Substitutions in an antibody Fv against a Treponema Se/S carrier protein-like domain

The target is a putative Se/S carrier protein-like domain-containing protein from Treponema: MKEYLITFHTHYDSLVCMRAVNKTDNAKTGELTAKLVPVPRSVSSSCGTALKLIFKEGLAFDKDYFSQFDYDAFYYLSEDGKYVEV

The starting Fv, numbered sequentially along each chain, is: VH: QVQLVQSGAEVKKPGASVKVSCRASGYISTSSPLSWVRQAPGQGLEWMGWIRRSYGESDYSQKLQGRVTMTTDTSTNTVYMELRTLQSDDTAVYYCARPPFLLPNILVYSGNDVWGQGTTVTVSS VL: DVVMTQSPLSLPVTLGQPASISCRSSQSLVNNNGNTNLNWFQQGPGQSPRRLIYKVDTLASGVPDRFSGSGSGTDFTLKISRVEAEDVGVYYCMQEKQGRATFGGGTKVEIK

Predicted structure:
Amino acid sequence: MKEYLITFHTHYDSLVCMRAVNKTDNAKTGELTAKLVPVPRSVSSSCGTALKLIFKEGLAFDKDYFSQFDYDAFYYLSEDGKYVEV
Amino acid sequence: QVQLVQSGAEVKKPGASVKVSCRASGYISTSSPLSWVRQAPGQGLEWMGWIRRSYGESDYSQKLQGRVTMTTDTSTNTVYMELRTLQSDDTAVYYCARPPFLLPNILVYSGNDVWGQGTTVTVSS
Amino acid sequence: DVVMTQSPLSLPVTLGQPASISCRSSQSLVNNNGNTNLNWFQQGPGQSPRRLIYKVDTLASGVPDRFSGSGSGTDFTLKISRVEAEDVGVYYCMQEKQGRATFGGGTKVEIK
């Protein structure tokens, strides 16, 4: 499974983004899971909310889709379990 | 490895129908469409339509609307293209393909291009 | 229907020299989410087509970086910085606006 994490400037921005992602056809079919999680401490020492995206290996991900949202940063989860900013 | 394996060559008479199968081996996103593209001898590529397995949703080129039907069998990972009322100018190689078809509301898709080997359909009297 | 017009129809090239292929659409290819789904395909003699470029300028996996795409709106260009013998074949642009695709008429690249 591939995992991406999106951080936001406000909780409101995370909700807007999550609601939009959950309207996508991939989310409706279950090919993409999108849920709000606490920002991992390895990513930020600040409290906050992030959007976690999970989908199968072998699928491509349209990061440009997210340019319409006011997000802070994008991370992917590497094989060694570290979030790497992209 | 994802492969698209198509059914064998067909020879048909004008007015008949042909049904070409395309079986996916390996995982392909069910939200990503599988397209059919044909190429007449010595001619360019012509898009025929697409079908999505997850919704049974399809759309066809305006030229072929009314003559083409695409269906899916999700239990076998197979897509079918049926072309009816064949004419001699339907003689072509028919490809199924998974190009990066970025429909609205698709966020995760099959990124690698996959093409079937092609199916030759010859329409002659 | 979106009409795709390619030029030139035939492009004889010298090995090691640059080549450029133009593709023009009858309407803007920018979709509702700001993406431009303009693709370039190559078909070698006797081969199935293969994708070179998607989203105007993104190289498909395994495509050499001598290929590049550019353009916006209605005007798009495929460039080969140094033509190699394996680059012979027919090149097609293809648009994917509003869930429908159309191909350009093709550009035949051959070594002169």

All structures and binding outcomes here are computed predictions, with no measurement behind them.

The first trial makes heavy L107G in CDR-H3. The starting design has no reliable pose, so the leucine has no assignable contacts. The variant is predicted to bind more weakly and is dropped. Its placement is also uncertain, leaving the loss without a structural explanation.

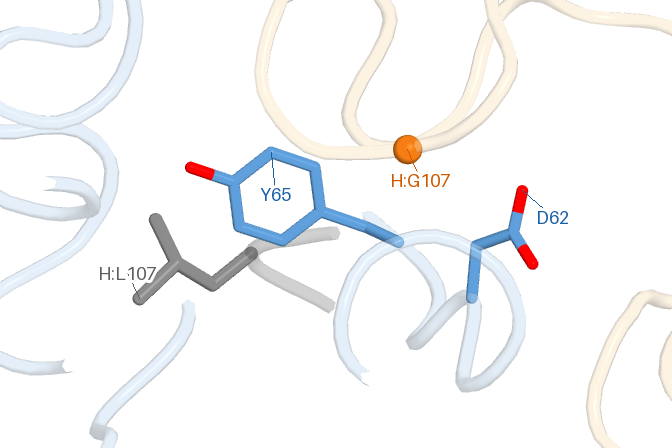
Heavy L107G near target D62 and Y65, with the old binder laid onto the new pose; in close-ups the old side chain is gray, the new one orange and target residues blue. In every panel, a dashed line is a polar contact in that particular model; only those that persist from model to model count as bonds in the text.

Heavy T30G removes a CDR-H1 side chain whose partners are likewise unknown. The calculation disfavors it, and the starting design remains the current lead. With neither version confidently docked, contacts cannot say why.

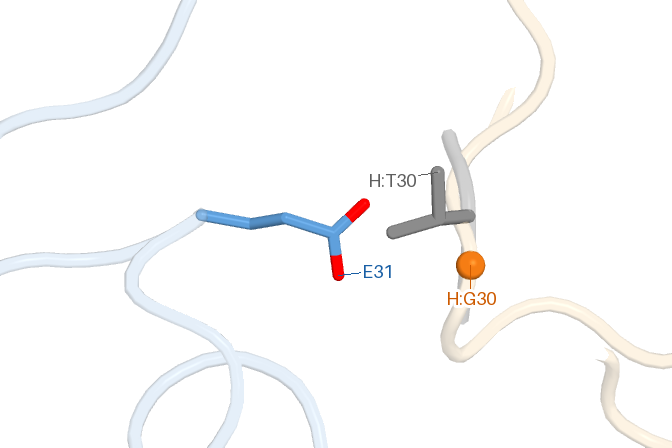
Heavy T30G with target E31.

Heavy G111E puts an acid in CDR-H3, replacing a glycine with no established contacts. The substitution is predicted to boost binding and is carried forward. The complex now has a credible pose, in which E111 forms a salt bridge with target K2 and a backbone-to-backbone hydrogen bond with target G58. The charge pair probably helps fix the loop's position.

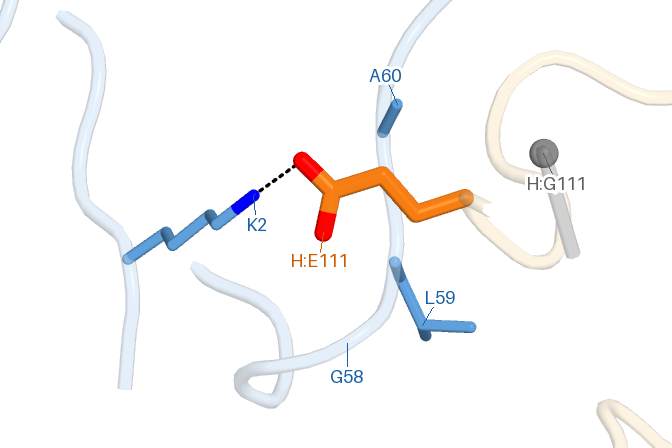
Heavy G111E with target K2, G58, L59 and A60.

In CDR-H2, heavy S54R replaces a serine that only grazes target T29. Predicted binding is much weaker, so the serine stays. The variant has no dependable pose; a long, positively charged side chain may be hard to accommodate here.

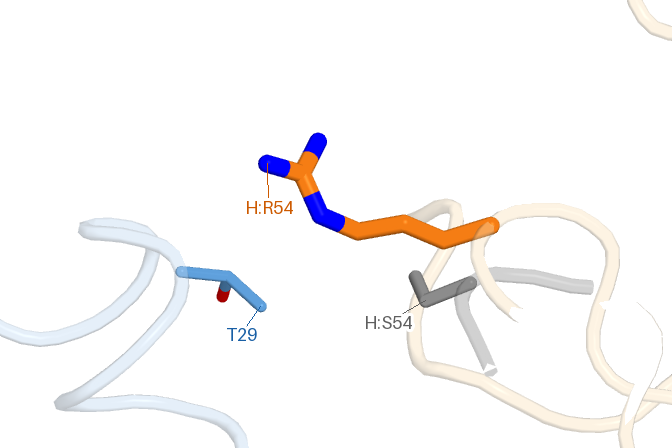
Heavy S54R with target T29.

The next trial combines heavy S31L, L107G and V108S. Heavy S31 hydrogen-bonds to target T29 and E31. Heavy L107 lies against target V21, L32, D62, Y65 and F66, and heavy V108 against target N26, L32, F55 and L59. Both backbones hydrogen-bond to target N26, and that of L107 also to target D62. The combination is strongly disfavored by the calculation and is discarded. The pose becomes uncertain, plausibly because a hydroxyl and much nonpolar surface disappear together, though no single substitution can be blamed.

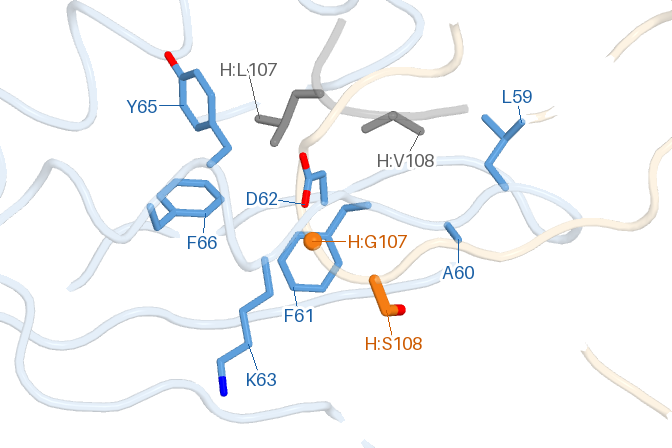
Heavy L107G and V108S, laid onto the earlier design's pose, with target L59, A60, F61, D62, K63, Y65 and F66.

Heavy N105Y changes a CDR-H3 asparagine that makes two kinds of hydrogen bond with target D25, one of them between backbones. It is computed to be unfavorable and is not kept. No clear pose remains. Tyrosine can donate a hydrogen bond, but its hydroxyl probably reaches too far to stand in for the short amide.

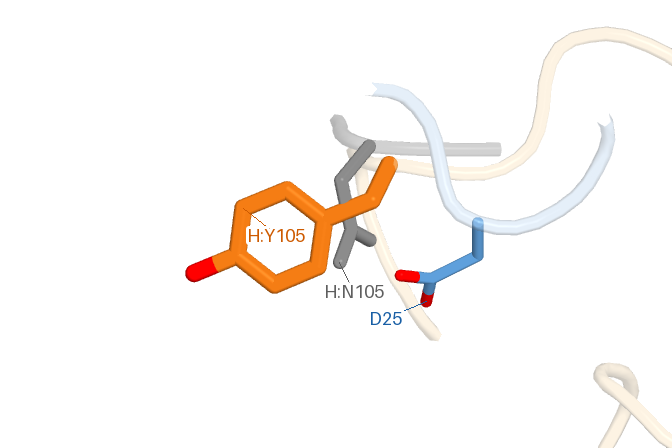
Heavy N105Y with target D25.

Heavy S31T, L107F and Y109L are tried together. The serine bonds to target T29 and E31, and the leucine covers the patch around target V21, Y65 and F66. Heavy Y109 rests on target A60 and D62 and pairs its backbone with that of A60. The set is predicted to diminish binding sharply and is set aside. The Fv can no longer be placed with confidence. Each replacement keeps some of the original chemistry, so altered shape may matter, but their effects cannot be separated.

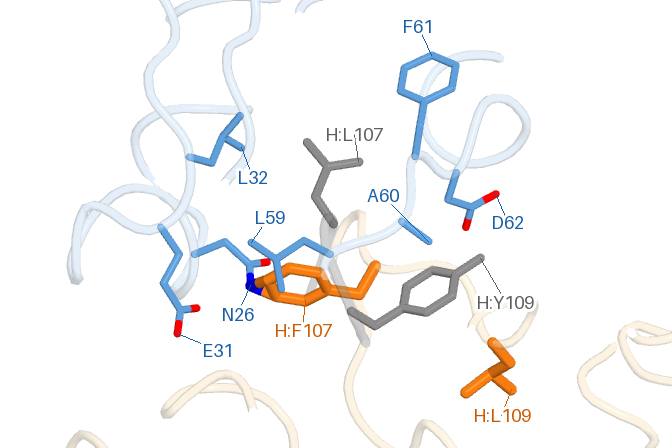
Heavy L107F and Y109L with target N26, E31, L32, L59, A60, F61 and D62.

Heavy V108T exchanges a methyl group for a hydroxyl on the valine that touches target N26, L32, F55 and L59. The variant is predicted to bind far more weakly, and the current lead stands. Its pose is unresolved. Since threonine and valine are nearly the same shape, polarity is the likely cause: a hydroxyl gives up water here with little in return from the leucines and phenylalanine.

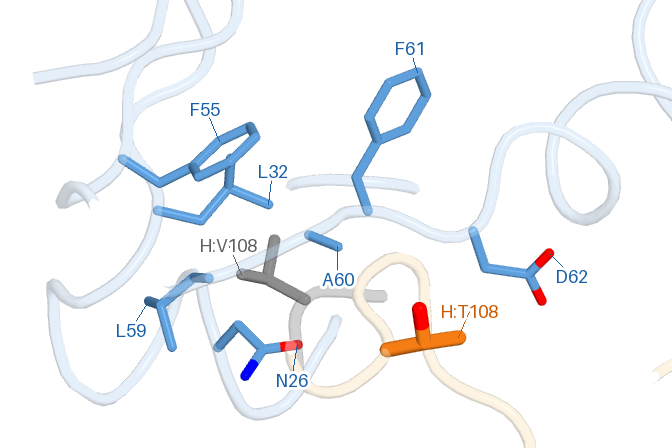
Heavy V108T, laid onto the earlier design's pose, with target N26, L32, F55, L59, A60, F61 and D62.

Heavy S31G, in CDR-H1, removes the hydroxyl that bonds to target T29 and E31. This is disfavored by the calculation, and the serine is retained. The complex still has a defined pose, but the glycine keeps only the backbone hydrogen bond to target E31. The side chain's polar contacts therefore appear to contribute.

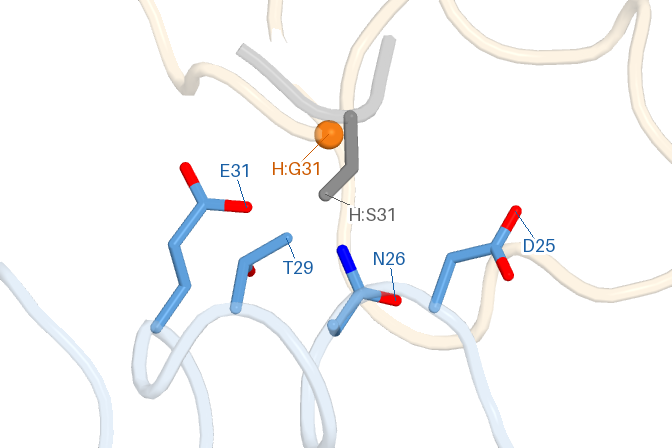
Heavy S31G with target D25, N26, T29 and E31.

Heavy N105A shortens the asparagine bonded to target D25. The substitution is computed to be highly unfavorable and is dropped. No trustworthy pose survives, although alanine could in principle make the same backbone bond. Since both a larger and a smaller residue fare worse, the amide itself seems important, perhaps for loop shape as well as hydrogen bonding.

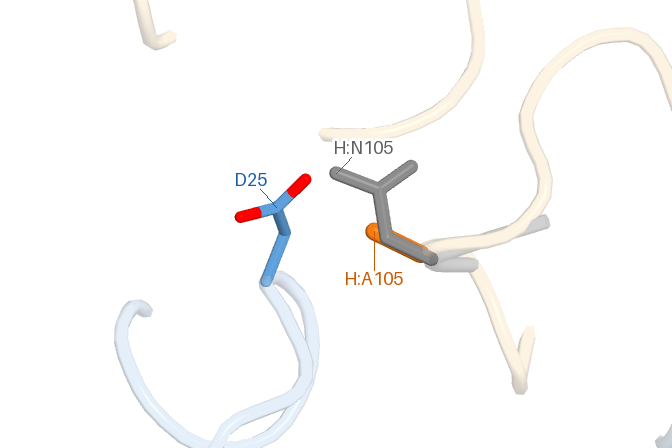
Heavy N105A with target D25.

Another trial joins heavy R52Q, L107H and Y109F. Heavy R52, in CDR-H2, forms a salt bridge with target D25; heavy L107 occupies its largely nonpolar patch, and heavy Y109 lies along target A60 and D62. The calculation strongly disfavors the trio, and none is adopted. The pose is again uncertain. Losing the charge pair or placing a polar ring among hydrophobic residues could be responsible, and the missing tyrosine hydroxyl cannot be excluded.

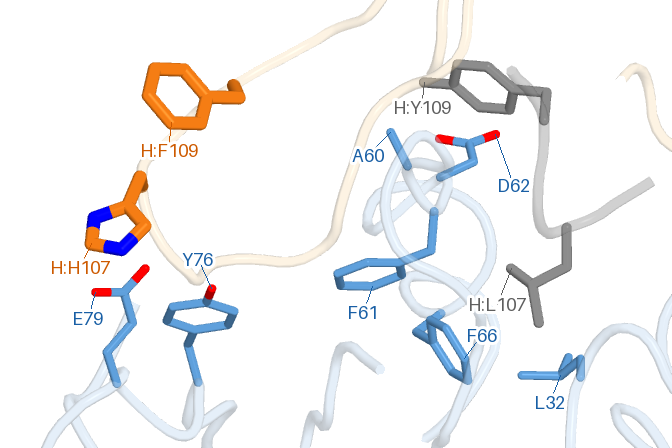
Heavy L107H and Y109F, laid onto the earlier design's pose, with target L32, A60, F61, D62, F66, Y76 and E79.

Heavy L102I alters a CDR-H3 leucine that has no persistent contact with the target. Predicted binding is essentially unchanged, so the current lead is kept. The isoleucine also finds no steady partner, while heavy L107 loses its packing against target D62. Exchanging isomers away from the contact surface seems to matter little.

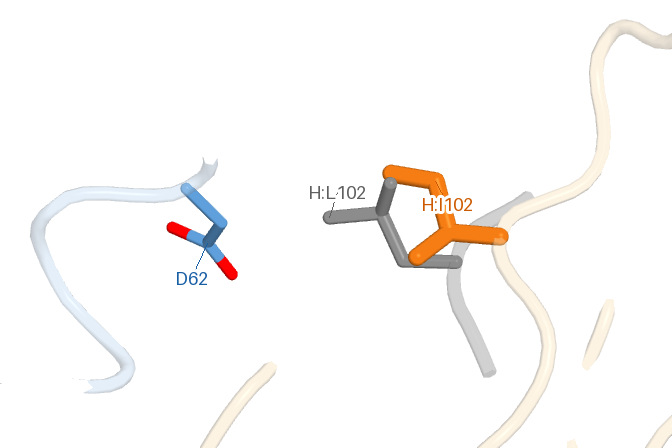
Heavy L102I with target D62.

Heavy V108L lengthens the side chain next to target N26, L32, F55 and L59. The variant is predicted to bind more tightly and becomes the current lead. The leucine keeps the backbone bond to target N26 and the packing on target N26, L32 and F55, and it trades target L59 for E31 and F61. Heavy L107 also reaches target F61, while heavy S31 loses its backbone bond to target E31. Given the threonine result, this pocket appears to prefer hydrocarbon, which leucine probably supplies in a better fit.

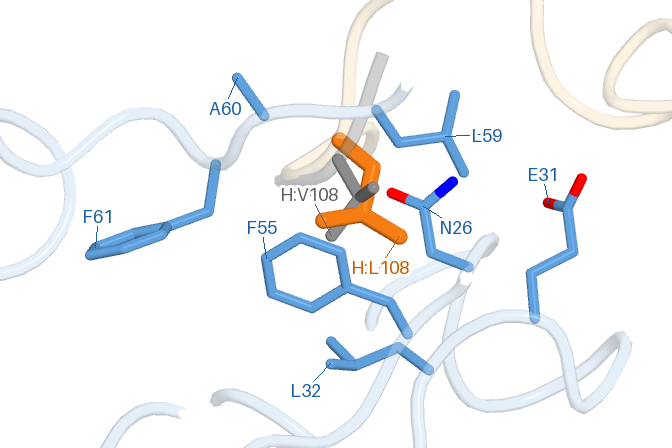
Heavy V108L with target N26, E31, L32, F55, L59, A60 and F61.

Heavy S31N replaces a serine that now bonds only to target E31. The calculation favors the substitution, and it is kept. The asparagine hydrogen-bonds to both target T29 and E31 and rests against target D25. Meanwhile, heavy L107 gains target T24 but loses target L32 and D62, including the backbone bond to D62. The longer amide likely bridges polar partners that serine reaches less consistently and glycine has no side chain to engage.

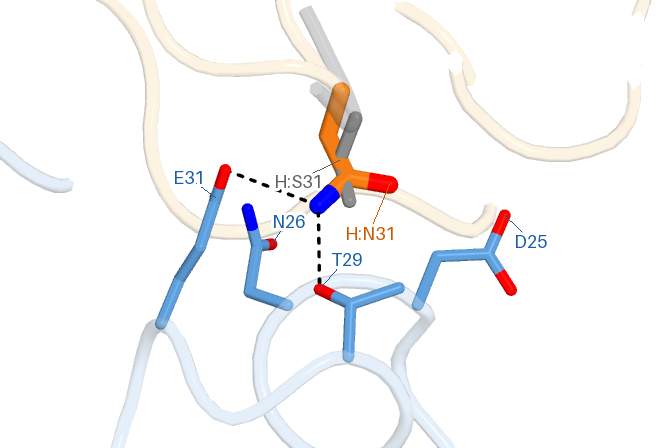
Heavy S31N with target D25, N26, T29 and E31.

Heavy S54T, P99I and I106L are introduced together. Heavy S54 brushes target T29. In CDR-H3, heavy P99 has no lasting target contact and heavy I106 only skims target N26. The combination is predicted to boost binding, and all three are carried forward. The new residues remain peripheral: heavy T54 grazes target T29, heavy L106 grazes target D25 and N26, and heavy I99 has no steady partner. Elsewhere, light N35 gains a hydrogen bond to target D62, and heavy L108 and Y109 gain packing on target E31 and A60, respectively. Heavy Y27, Y55 and L107 lose contact with target L59, T29 and T24, respectively. The loops may have settled differently, but the contacts neither explain the gain clearly nor assign it to one substitution.

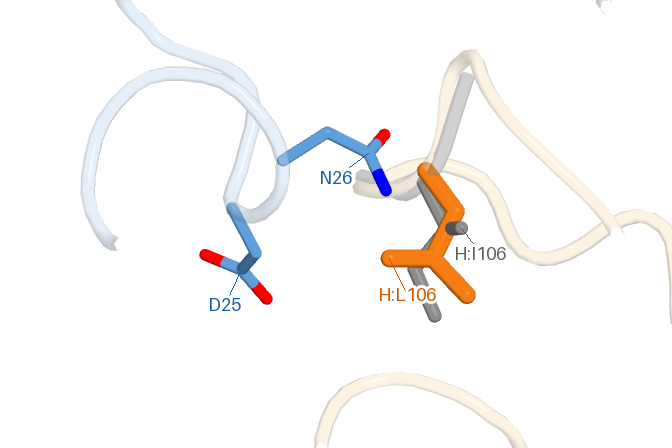
Heavy I106L with target D25 and N26.

The best design carries heavy S31N, S54T, P99I, I106L, V108L and G111E. It is predicted to bind far more tightly than the start and has a confidently modelled interface. Its sequence is: VH: QVQLVQSGAEVKKPGASVKVSCRASGYISTNSPLSWVRQAPGQGLEWMGWIRRTYGESDYSQKLQGRVTMTTDTSTNTVYMELRTLQSDDTAVYYCARIPFLLPNLLLYSENDVWGQGTTVTVSS VL: DVVMTQSPLSLPVTLGQPASISCRSSQSLVNNNGNTNLNWFQQGPGQSPRRLIYKVDTLASGVPDRFSGSGSGTDFTLKISRVEAEDVGVYYCMQEKQGRATFGGGTKVEIK

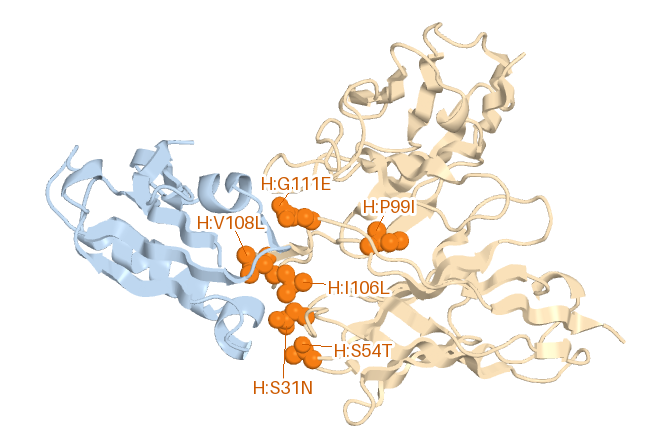
The whole final complex, with the target pale blue, the binder pale orange and side chains that differ from the start as orange spheres.

Against this target, the predictions favor a hydrophobic CDR-H3 center with well-matched polar contacts around it. Leucines at heavy 107 and 108 cover target V21, F55, F61, Y65 and F66, while their backbones bond to target N26. Heavy Y109 and E111 pair their backbones with target A60 and G58, and the acid at heavy 111 meets target K2. Short amides are preferred at heavy 31, between target T29 and E31, and at heavy 105, beside target D25.

The model also pairs heavy R52 with target D25, heavy Y27 and S29 with target E31, and light N35 and K55 with target D62, although none of these positions is tested alone. The predictions argue against a polar residue at heavy 108, glycine at heavy 30, 31 or 107, alanine or tyrosine at heavy 105, and arginine at heavy 54, where a small hydroxyl-bearing side chain is tolerated.